# Editing a minibinder against a gammaproteobacterial KANL3/Tex30 alpha/beta hydrolase-like domain-containing protein

Target sequence: MAVGGKSMGGRMASLIADELQVDALVCLGYPFYAVGKPEKPRVAHLAELKTPALIIQGERDALGNRESVAGYTLSSAIELHWLRTANHDLKPLKVAGISHDQCLVESAQVIARFLRI

Starting binder, 91 residues: DDDDDDDYLKDAKKIFDSKNGFSLYYNEKSGNLYVVDNKDKNKRLKLPFGVSKDMLKYAEKQLEKKGADGLSLKEAIAVILRIFFDFDAKQ

Folding the sequences together gives this model.
Amino acid sequence: MAVGGKSMGGRMASLIADELQVDALVCLGYPFYAVGKPEKPRVAHLAELKTPALIIQGERDALGNRESVAGYTLSSAIELHWLRTANHDLKPLKVAGISHDQCLVESAQVIARFLRI
Amino acid sequence: DDDDDDDYLKDAKKIFDSKNGFSLYYNEKSGNLYVVDNKDKNKRLKLPFGVSKDMLKYAEKQLEKKGADGLSLKEAIAVILRIFFDFDAKQ
């Protein structure tokens, strides 16, 4: 069984995933910190997470951008998949040459691979 | 058997059926949505998040509008993700 969610729903699922012994965790747009506060991330439980987890994250997500998250200690059970230029809604910049639909197709492909479907 | 109980589909209501692709099943008690391959019912996915009845009505309307007929399971997941992100943006 997999659990997860978008944004705060994904974070809530991450807090109970190991306790519930679920097979996988899938988060879309994980809220690593409050906007403007990347130095105070709420990630301590992610460092020790044992549940296989997939976090699909936009590189420019205001709640967890690629540069800030690169500095955090995260469990090896966590796979981060970065969507180029995407924001918290997984929507990329137009100049990146990729559409919002393409980002969501990419996300669906990664999820399907991760869950083996 | 992946410990999945076929009863969850038995208790779930089919809310959408594409012609040659996938079906959606919804369990009103749990709020869980399932995407099922029409050609092989063992190919199925419980979406990893709960879905309200309002989200379902929005999704059904959008699937009809977008022409979801004949989508593969992977394509269906992408369309469903887009629909839910659009719904959340309205909140």

All structures and binding outcomes here are computational predictions, and none has been measured.

## Step 1

Q: What is the expected binding outcome of P48K+I77L+F84I in the starting binder?

A: Probably improved binding. On the binder's strand 4, Pro48 lies against target Val3, Gly4 and Val26, with backbone hydrogen bonds to Gly4 and Gly5. Lys48 keeps Val3 but bonds to Ala2 instead, as binder Lys46 now does too. Removing proline frees a backbone NH, which may help the strands pair. On helix 3, Leu77 trades firm contact with target Ala108 for light, wider contact, and Ile84 grazes target Lys6. The edits share the credit, and this variant becomes the template, the best design so far and the base for further edits.

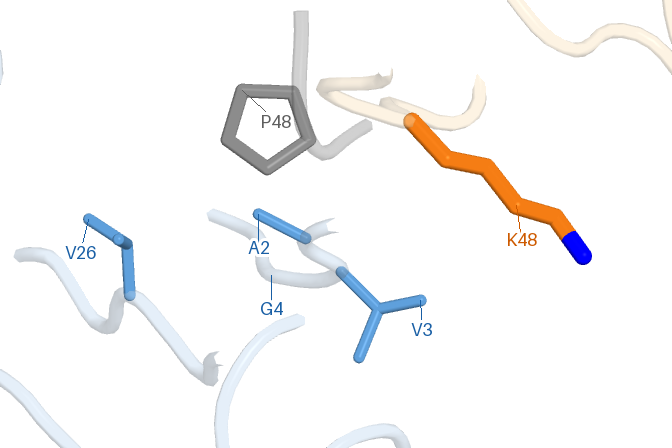
P48K beside target Ala2, Val3, Gly4 and Val26, with the old side chain gray, the new one orange and target residues blue. Each close-up shows one of several predicted models, with close polar atoms joined by dashes; the text goes by what most predictions agree on, which may be fewer bonds.

## Step 2

Q: Does L45I+K46L+F49Q weaken or strengthen association with the target?

A: It is predicted to strengthen it greatly. Ile45 keeps target Leu115 and adds Ala2. Leu46 extends the backbone pairing to target Gly4 and rests on Val3, a nonpolar neighbor that plausibly suits leucine better than lysine. In the following loop, Gln49 replaces phenylalanine's contacts with target Gly4, Gly5 and Leu28 with a hydrogen bond to the Gly9 backbone. Binder Leu77 also settles against target Ile111 and Ala112. All three edits enter the template, their separate effects unknown.

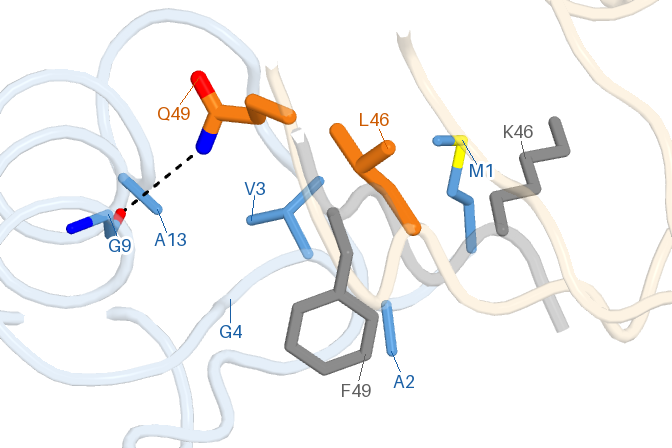
K46L and F49Q near target Ala2, Val3, Gly4 and Gly9, with the old binder laid onto the new pose.

## Step 3

Q: Should Q49M be considered a gain-of-binding variant?

A: No, the predicted effect is neutral. Methionine cannot replace glutamine's hydrogen bond to target Gly9, but it makes a nonpolar contact with target Met12. Binder Lys43 also gains a bond to the backbone of target Arg116. Losses and gains seem to cancel, and the template keeps Gln49.

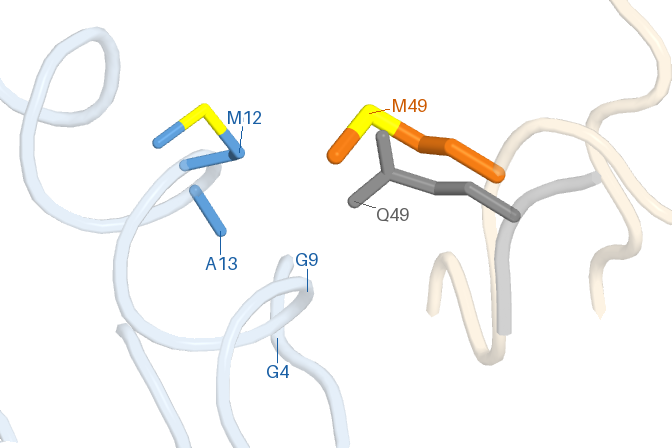
Q49M near target Gly9, Met12 and Ala13.

## Step 4

Q: Does F85K+D88Q make the binder bind better?

A: No, it is expected to bind far worse, and no reliable bound arrangement emerges. In the template's helix 3, Phe85 nestles among target Lys6, Asp89, Leu90, His100 and Leu104, while Asp88 forms a salt bridge with Lys6. Swapping the ring for a charge and neutralizing the aspartate could each be costly. Neither edit is kept.

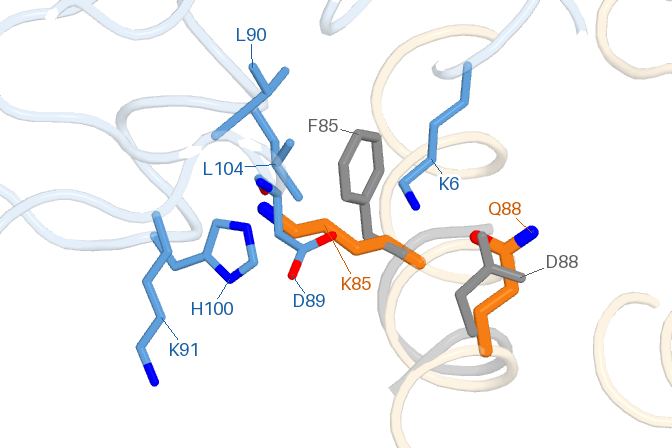
F85K and D88Q near target Lys6, Asp89, Leu90 and Leu104, with the variant laid onto the earlier pose.

## Step 5

Q: How does L46V+L47V+L73M rate as a modification?

A: Harmful to binding, most likely. Val46 still touches target Val3 but loses the backbone bond to Gly4, and Val47 only brushes Gly5. Met73 meets target Ile117 as leucine did. Valine generally suits strands, yet the shorter side chains may fit this one less well. The template stands.

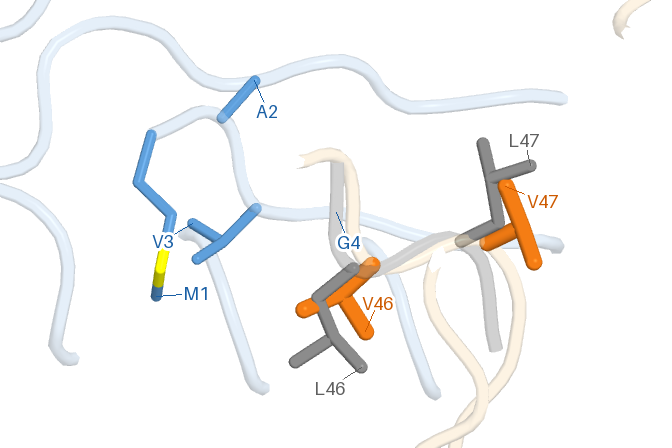
L46V and L47V alongside target Met1, Ala2, Val3 and Gly4.

## Step 6

Q: What binding outcome is expected from L73Y+L77F+A78Y?

A: Probably much diminished binding. On helix 3, Tyr73 retains target Ile117, while Phe77 loses Ala112 and reaches Leu115 and Ile117. Tyr78 keeps alanine's contact with target Val105, adds Leu104 and hydrogen-bonds to Asp101. The added contacts do not explain the loss, though three rings may be too bulky for close packing against the target's helix. The edits are dropped.

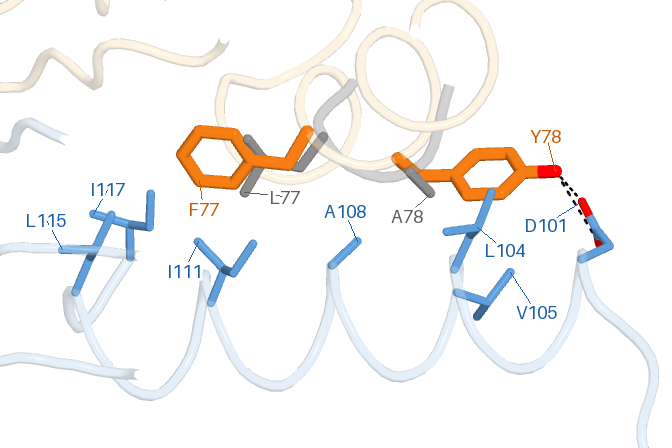
L77F and A78Y facing target Asp101, Val105, Ala108, Ile111 and Leu115.

## Step 7

Q: Does L46M weaken or strengthen the association?

A: It strengthens it, in the prediction. Like leucine, Met46 lies on target Val3 and pairs with the Ala2 and Gly4 backbone. Its neighbors change: binder Leu47 now presses against target Gly4 and Val26, and Gln49 gains a bond to the Gly4 backbone. A flexible, unbranched nonpolar chain may let the strand seat more closely. This lone edit earns the credit and joins the template.

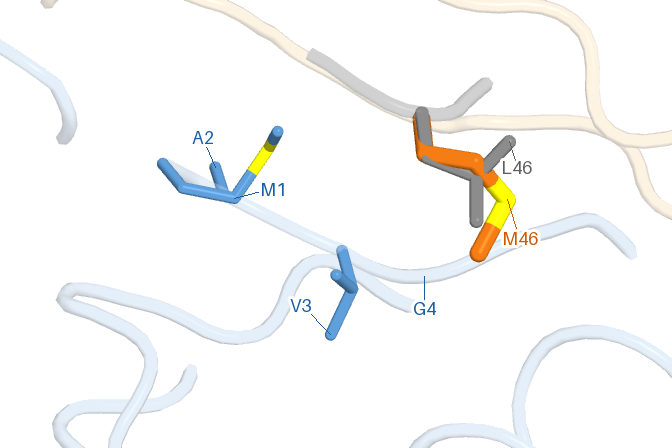
L46M beside target Ala2, Val3 and Gly4.

## Step 8

Q: Is R44K+M46L+A78L a gain-of-binding variant?

A: No, it is predicted to lose binding. Lys44 preserves arginine's contact with target Met1 and backbone bond to Ala2. Leu78 broadens its contact from target Val105 to include Leu104 and Ala108. Leu46, however, loses the Gly4 bond, and binder Leu47 lets go of target Gly4 and Val26. Reversing step 7 could account for the decline, so the other edits are hard to judge. The template is unchanged.

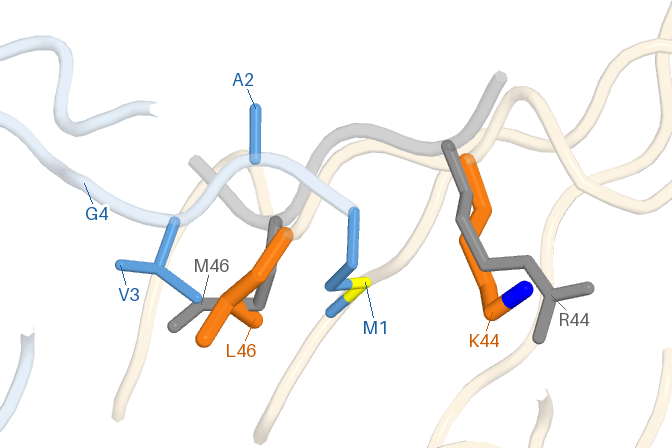
M46L and R44K along target Met1, Ala2, Val3 and Gly4.

## Step 9

Q: Does L77Y+R82H+D88E improve binding?

A: No, modelled binding is far worse, and the binder shifts position. Tyr77 leaves target Ala108 and Ala112 for Val26 and Leu115, keeping Ile111. His82, shorter than arginine and mostly uncharged, stays on target Leu104 but loses the salt bridge to Asp101. Glu88 preserves the bridge to target Lys6, making the bulky ring and the lost charge likelier causes. Nothing is carried forward.

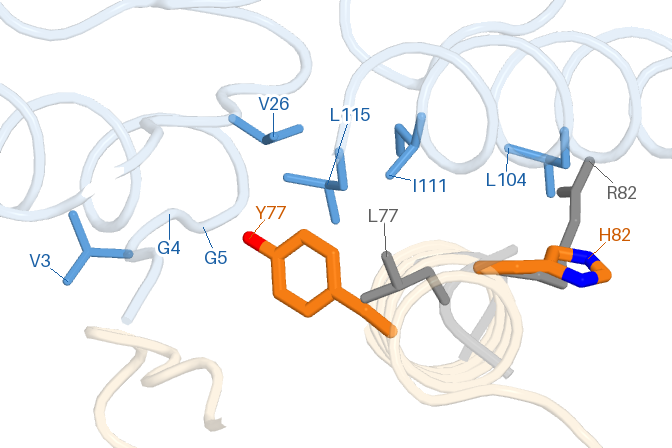
L77Y and R82H near target Val26, Leu104, Ile111 and Leu115, with the old binder laid onto the new pose.

## Step 10

Q: How does Q49M rate now that the template carries Met46?

A: Very harmful to binding, most likely. Gln49 here bonds to the backbone of target Gly4 and Gly9, whereas Met49 only skims Gly5 and Lys6. Binder Lys48 gains contacts with target Gly4, Met12 and Ile16, but Leu47 loses Gly4, and Tyr8 and Tyr34 leave target Met1. The same edit is neutral in step 3, so its effect appears to depend on the surrounding sequence. Gln49 stays.

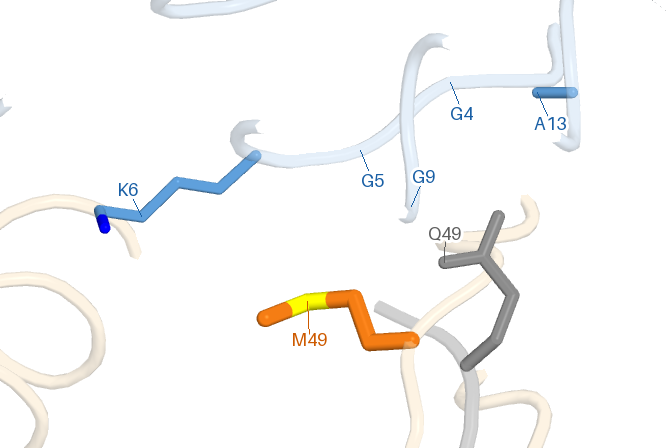
Q49M near target Gly4, Gly5, Lys6 and Gly9.

## Step 11

Q: What is the expected binding outcome of I45L+L47V+F85H?

A: Probably a large loss of binding, with no dependable placement on the target. In the template, Ile45 touches target Ala2 and Leu115, Leu47 touches Gly4 and Val26, and Phe85 sits among Lys6, Leu28, Asp89, Leu90 and Leu104. Histidine's smaller, polar ring may suit that partly hydrophobic site poorly, echoing step 4, though the strand edits could also contribute. The template holds.

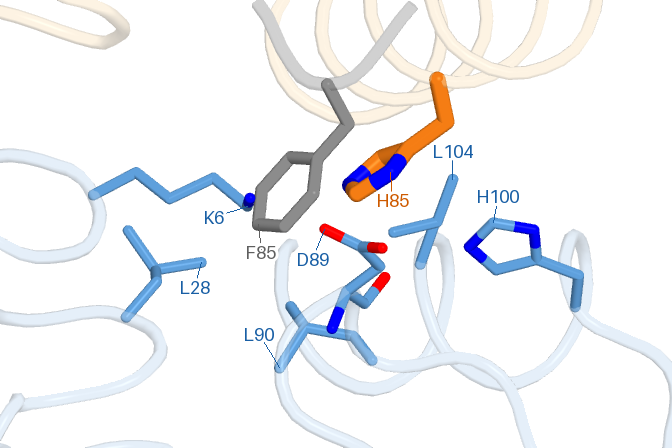
F85H among target Lys6, Leu28, Asp89, Leu90 and Leu104.

## Step 12

Q: Does L77F+L81F+R82M weaken or strengthen the association?

A: It is predicted to weaken it greatly. Both new rings touch target Ile111, but Phe77 loses Ala108 and Ala112, and Phe81 loses Ser107 and Ala108. These small target residues may favor the closer approach that leucine allows. Met82 still reaches target Asp101 and Leu104 but has no charge for a salt bridge. All three edits are set aside.

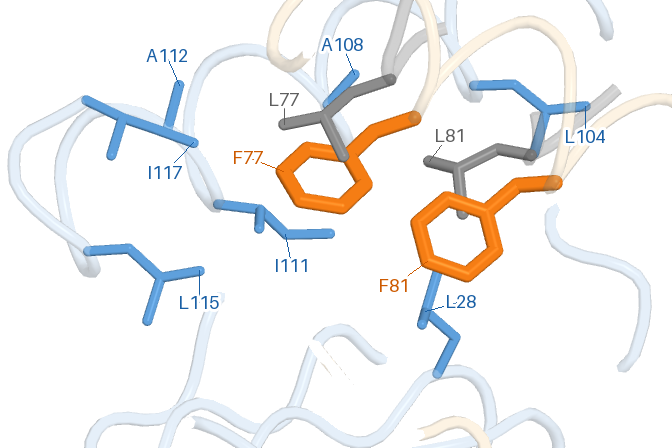
L77F and L81F against target Leu28, Ala108, Ile111 and Ala112.

## Step 13

Q: Should I45L+M46K+E60K count as a gain-of-binding variant?

A: No, a large loss is expected. Leu45 keeps target Ala2 but loses Leu115. Lys46 keeps the backbone pairing but loses target Val3. Position 60, on helix 2, makes no lasting target contact with either charge. The strand edits restore residues replaced in step 2, and together the results suggest that side-chain fit matters alongside backbone pairing. The template remains.

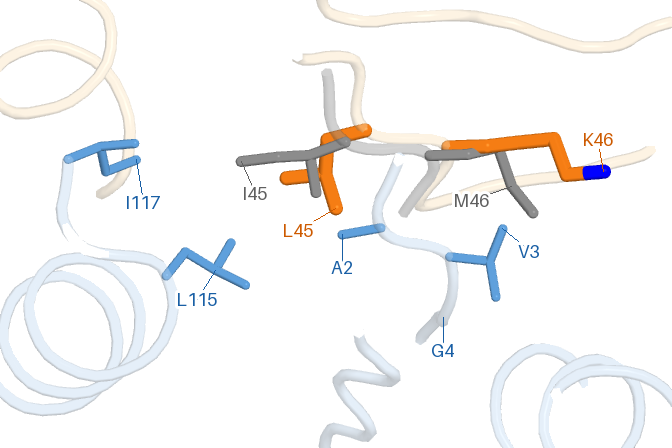
M46K and I45L near target Ala2, Val3, Gly4 and Leu115.

## Step 14

Q: Does K74A+D86N make the binder bind better?

A: No, predicted binding stays about the same. Lys74's long chain lies against target Ala112 and Ile117, while Ala74 touches Gln109 instead. Asn86 brushes target His100, Asp101 and Leu104, where aspartate has no steady contact. Binder Leu73 picks up target Ala112, perhaps compensating for the shortened side chain. The edits are not adopted.

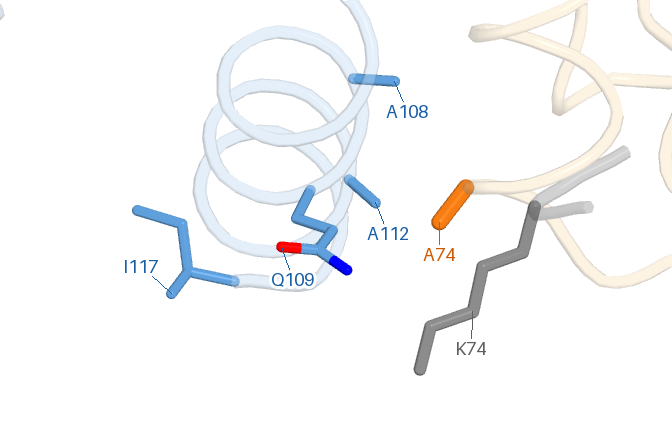
K74A near target Ala108, Gln109, Ala112 and Ile117.

## Step 15

Q: How would you rate M46P+F85Y+D88G?

A: Very harmful to binding, most likely. Pro46 touches target Ala2, Val3 and Gly4 but loses the backbone hydrogen bonds, as fits a residue without a backbone NH. Tyr85 stays in phenylalanine's site, trading target Leu28 for His100. Gly88 gives up the salt bridge to target Lys6 and may loosen helix 3. Any of these could matter, and none is kept.

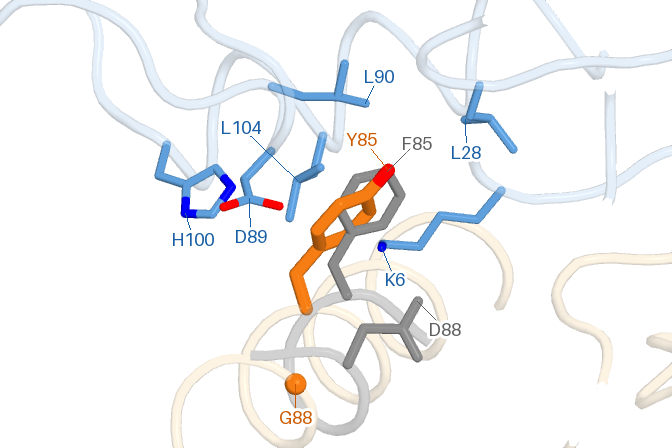
F85Y and D88G near target Lys6, Leu28, Asp89 and His100.

## Step 16

Q: What binding outcome is expected from Q49M+M55L?

A: Probably improved binding. Met49 gives up glutamine's bonds to target Gly4 and Gly9 and holds no steady contact. Binder Lys48 instead bonds to the Gly4 backbone and lies against Gly9 and Met12. Position 55, on helix 2, stays off the target with either residue. M55L is the only difference from step 10, so it appears to make Met49 workable, perhaps through packing within the binder; the contacts do not show how. Both edits enter the template.

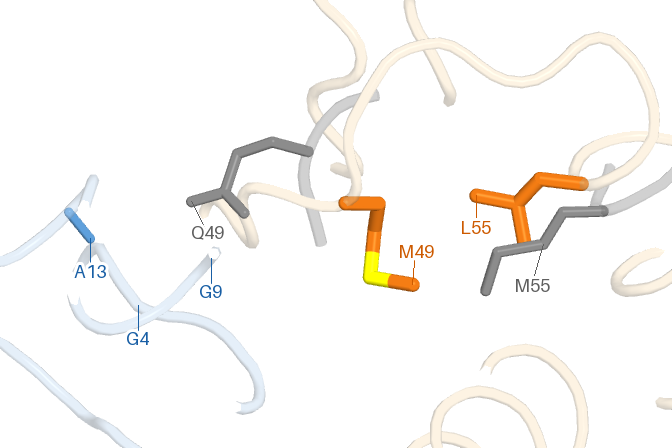
Q49M and M55L, with target Gly4, Gly9 and Ala13.

## Step 17

Q: Does S18A+A59I+K74A weaken or strengthen the association?

A: It weakens it greatly, in the prediction. Positions 18, in a loop, and 59, on helix 2, have no steady target contact before or after. Ala74 only grazes target Ala112 and Ile117, which lysine covers, and binder Lys48 loses target Gly9 and Ala13. Since K74A is tolerated in step 14, the other edits may be disturbing the binder's fold, but the cause is unresolved. The template is retained.

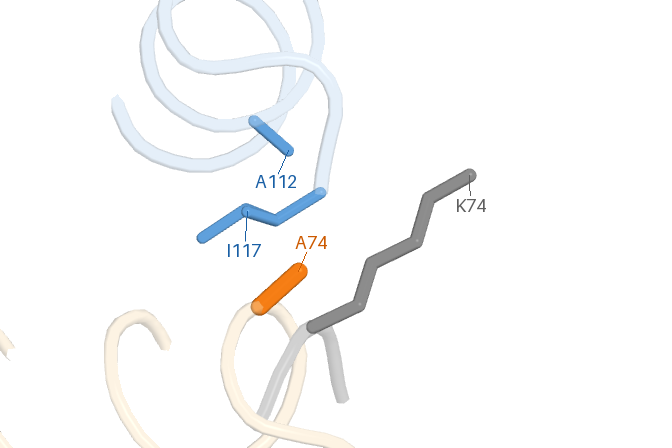
K74A beside target Ala112 and Ile117.

## The best design

The template from step 16 is the best overall, with a confidently modelled interface and far better predicted binding than the start. It carries L45I+K46M+P48K+F49M+M55L+I77L+F84I.

Final binder: DDDDDDDYLKDAKKIFDSKNGFSLYYNEKSGNLYVVDNKDKNKRIMLKMGVSKDLLKYAEKQLEKKGADGLSLKEALAVILRIIFDFDAKQ

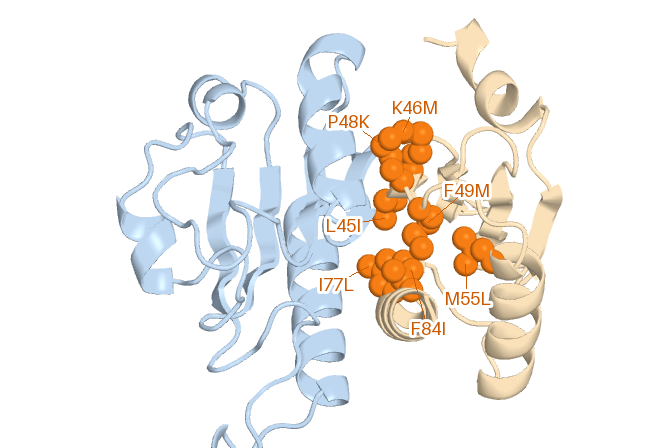
The whole final complex, with the target pale blue, the binder pale orange and side chains that differ from the start as orange spheres.

## What this target wants

The predictions favor a binder strand whose backbone, at positions 44, 46 and 48, pairs with target Ala2 and Gly4. They prefer Ile45 against target Leu115, methionine at 46 over Val3, leucine at 47, and Lys48 reaching toward target Met12 and Ile16. Position 49 depends on context: with Met46, methionine is favored there only alongside Leu55.

On helix 3, the predictions favor moderate nonpolar side chains against the target's helix: Leu73, Leu77, Leu81 and a small Ala78. Phe85 occupies the site by target Leu28, Leu90 and Leu104, flanked by positive Arg82 for target Asp101 and negative Asp88 for target Lys6.

They disfavor designs with aromatic rings at 77 or 81, polar replacements for Phe85, proline or lysine at 46, or a missing salt bridge. Most of these warnings come from combined edits, so the blame on any single residue remains an inference.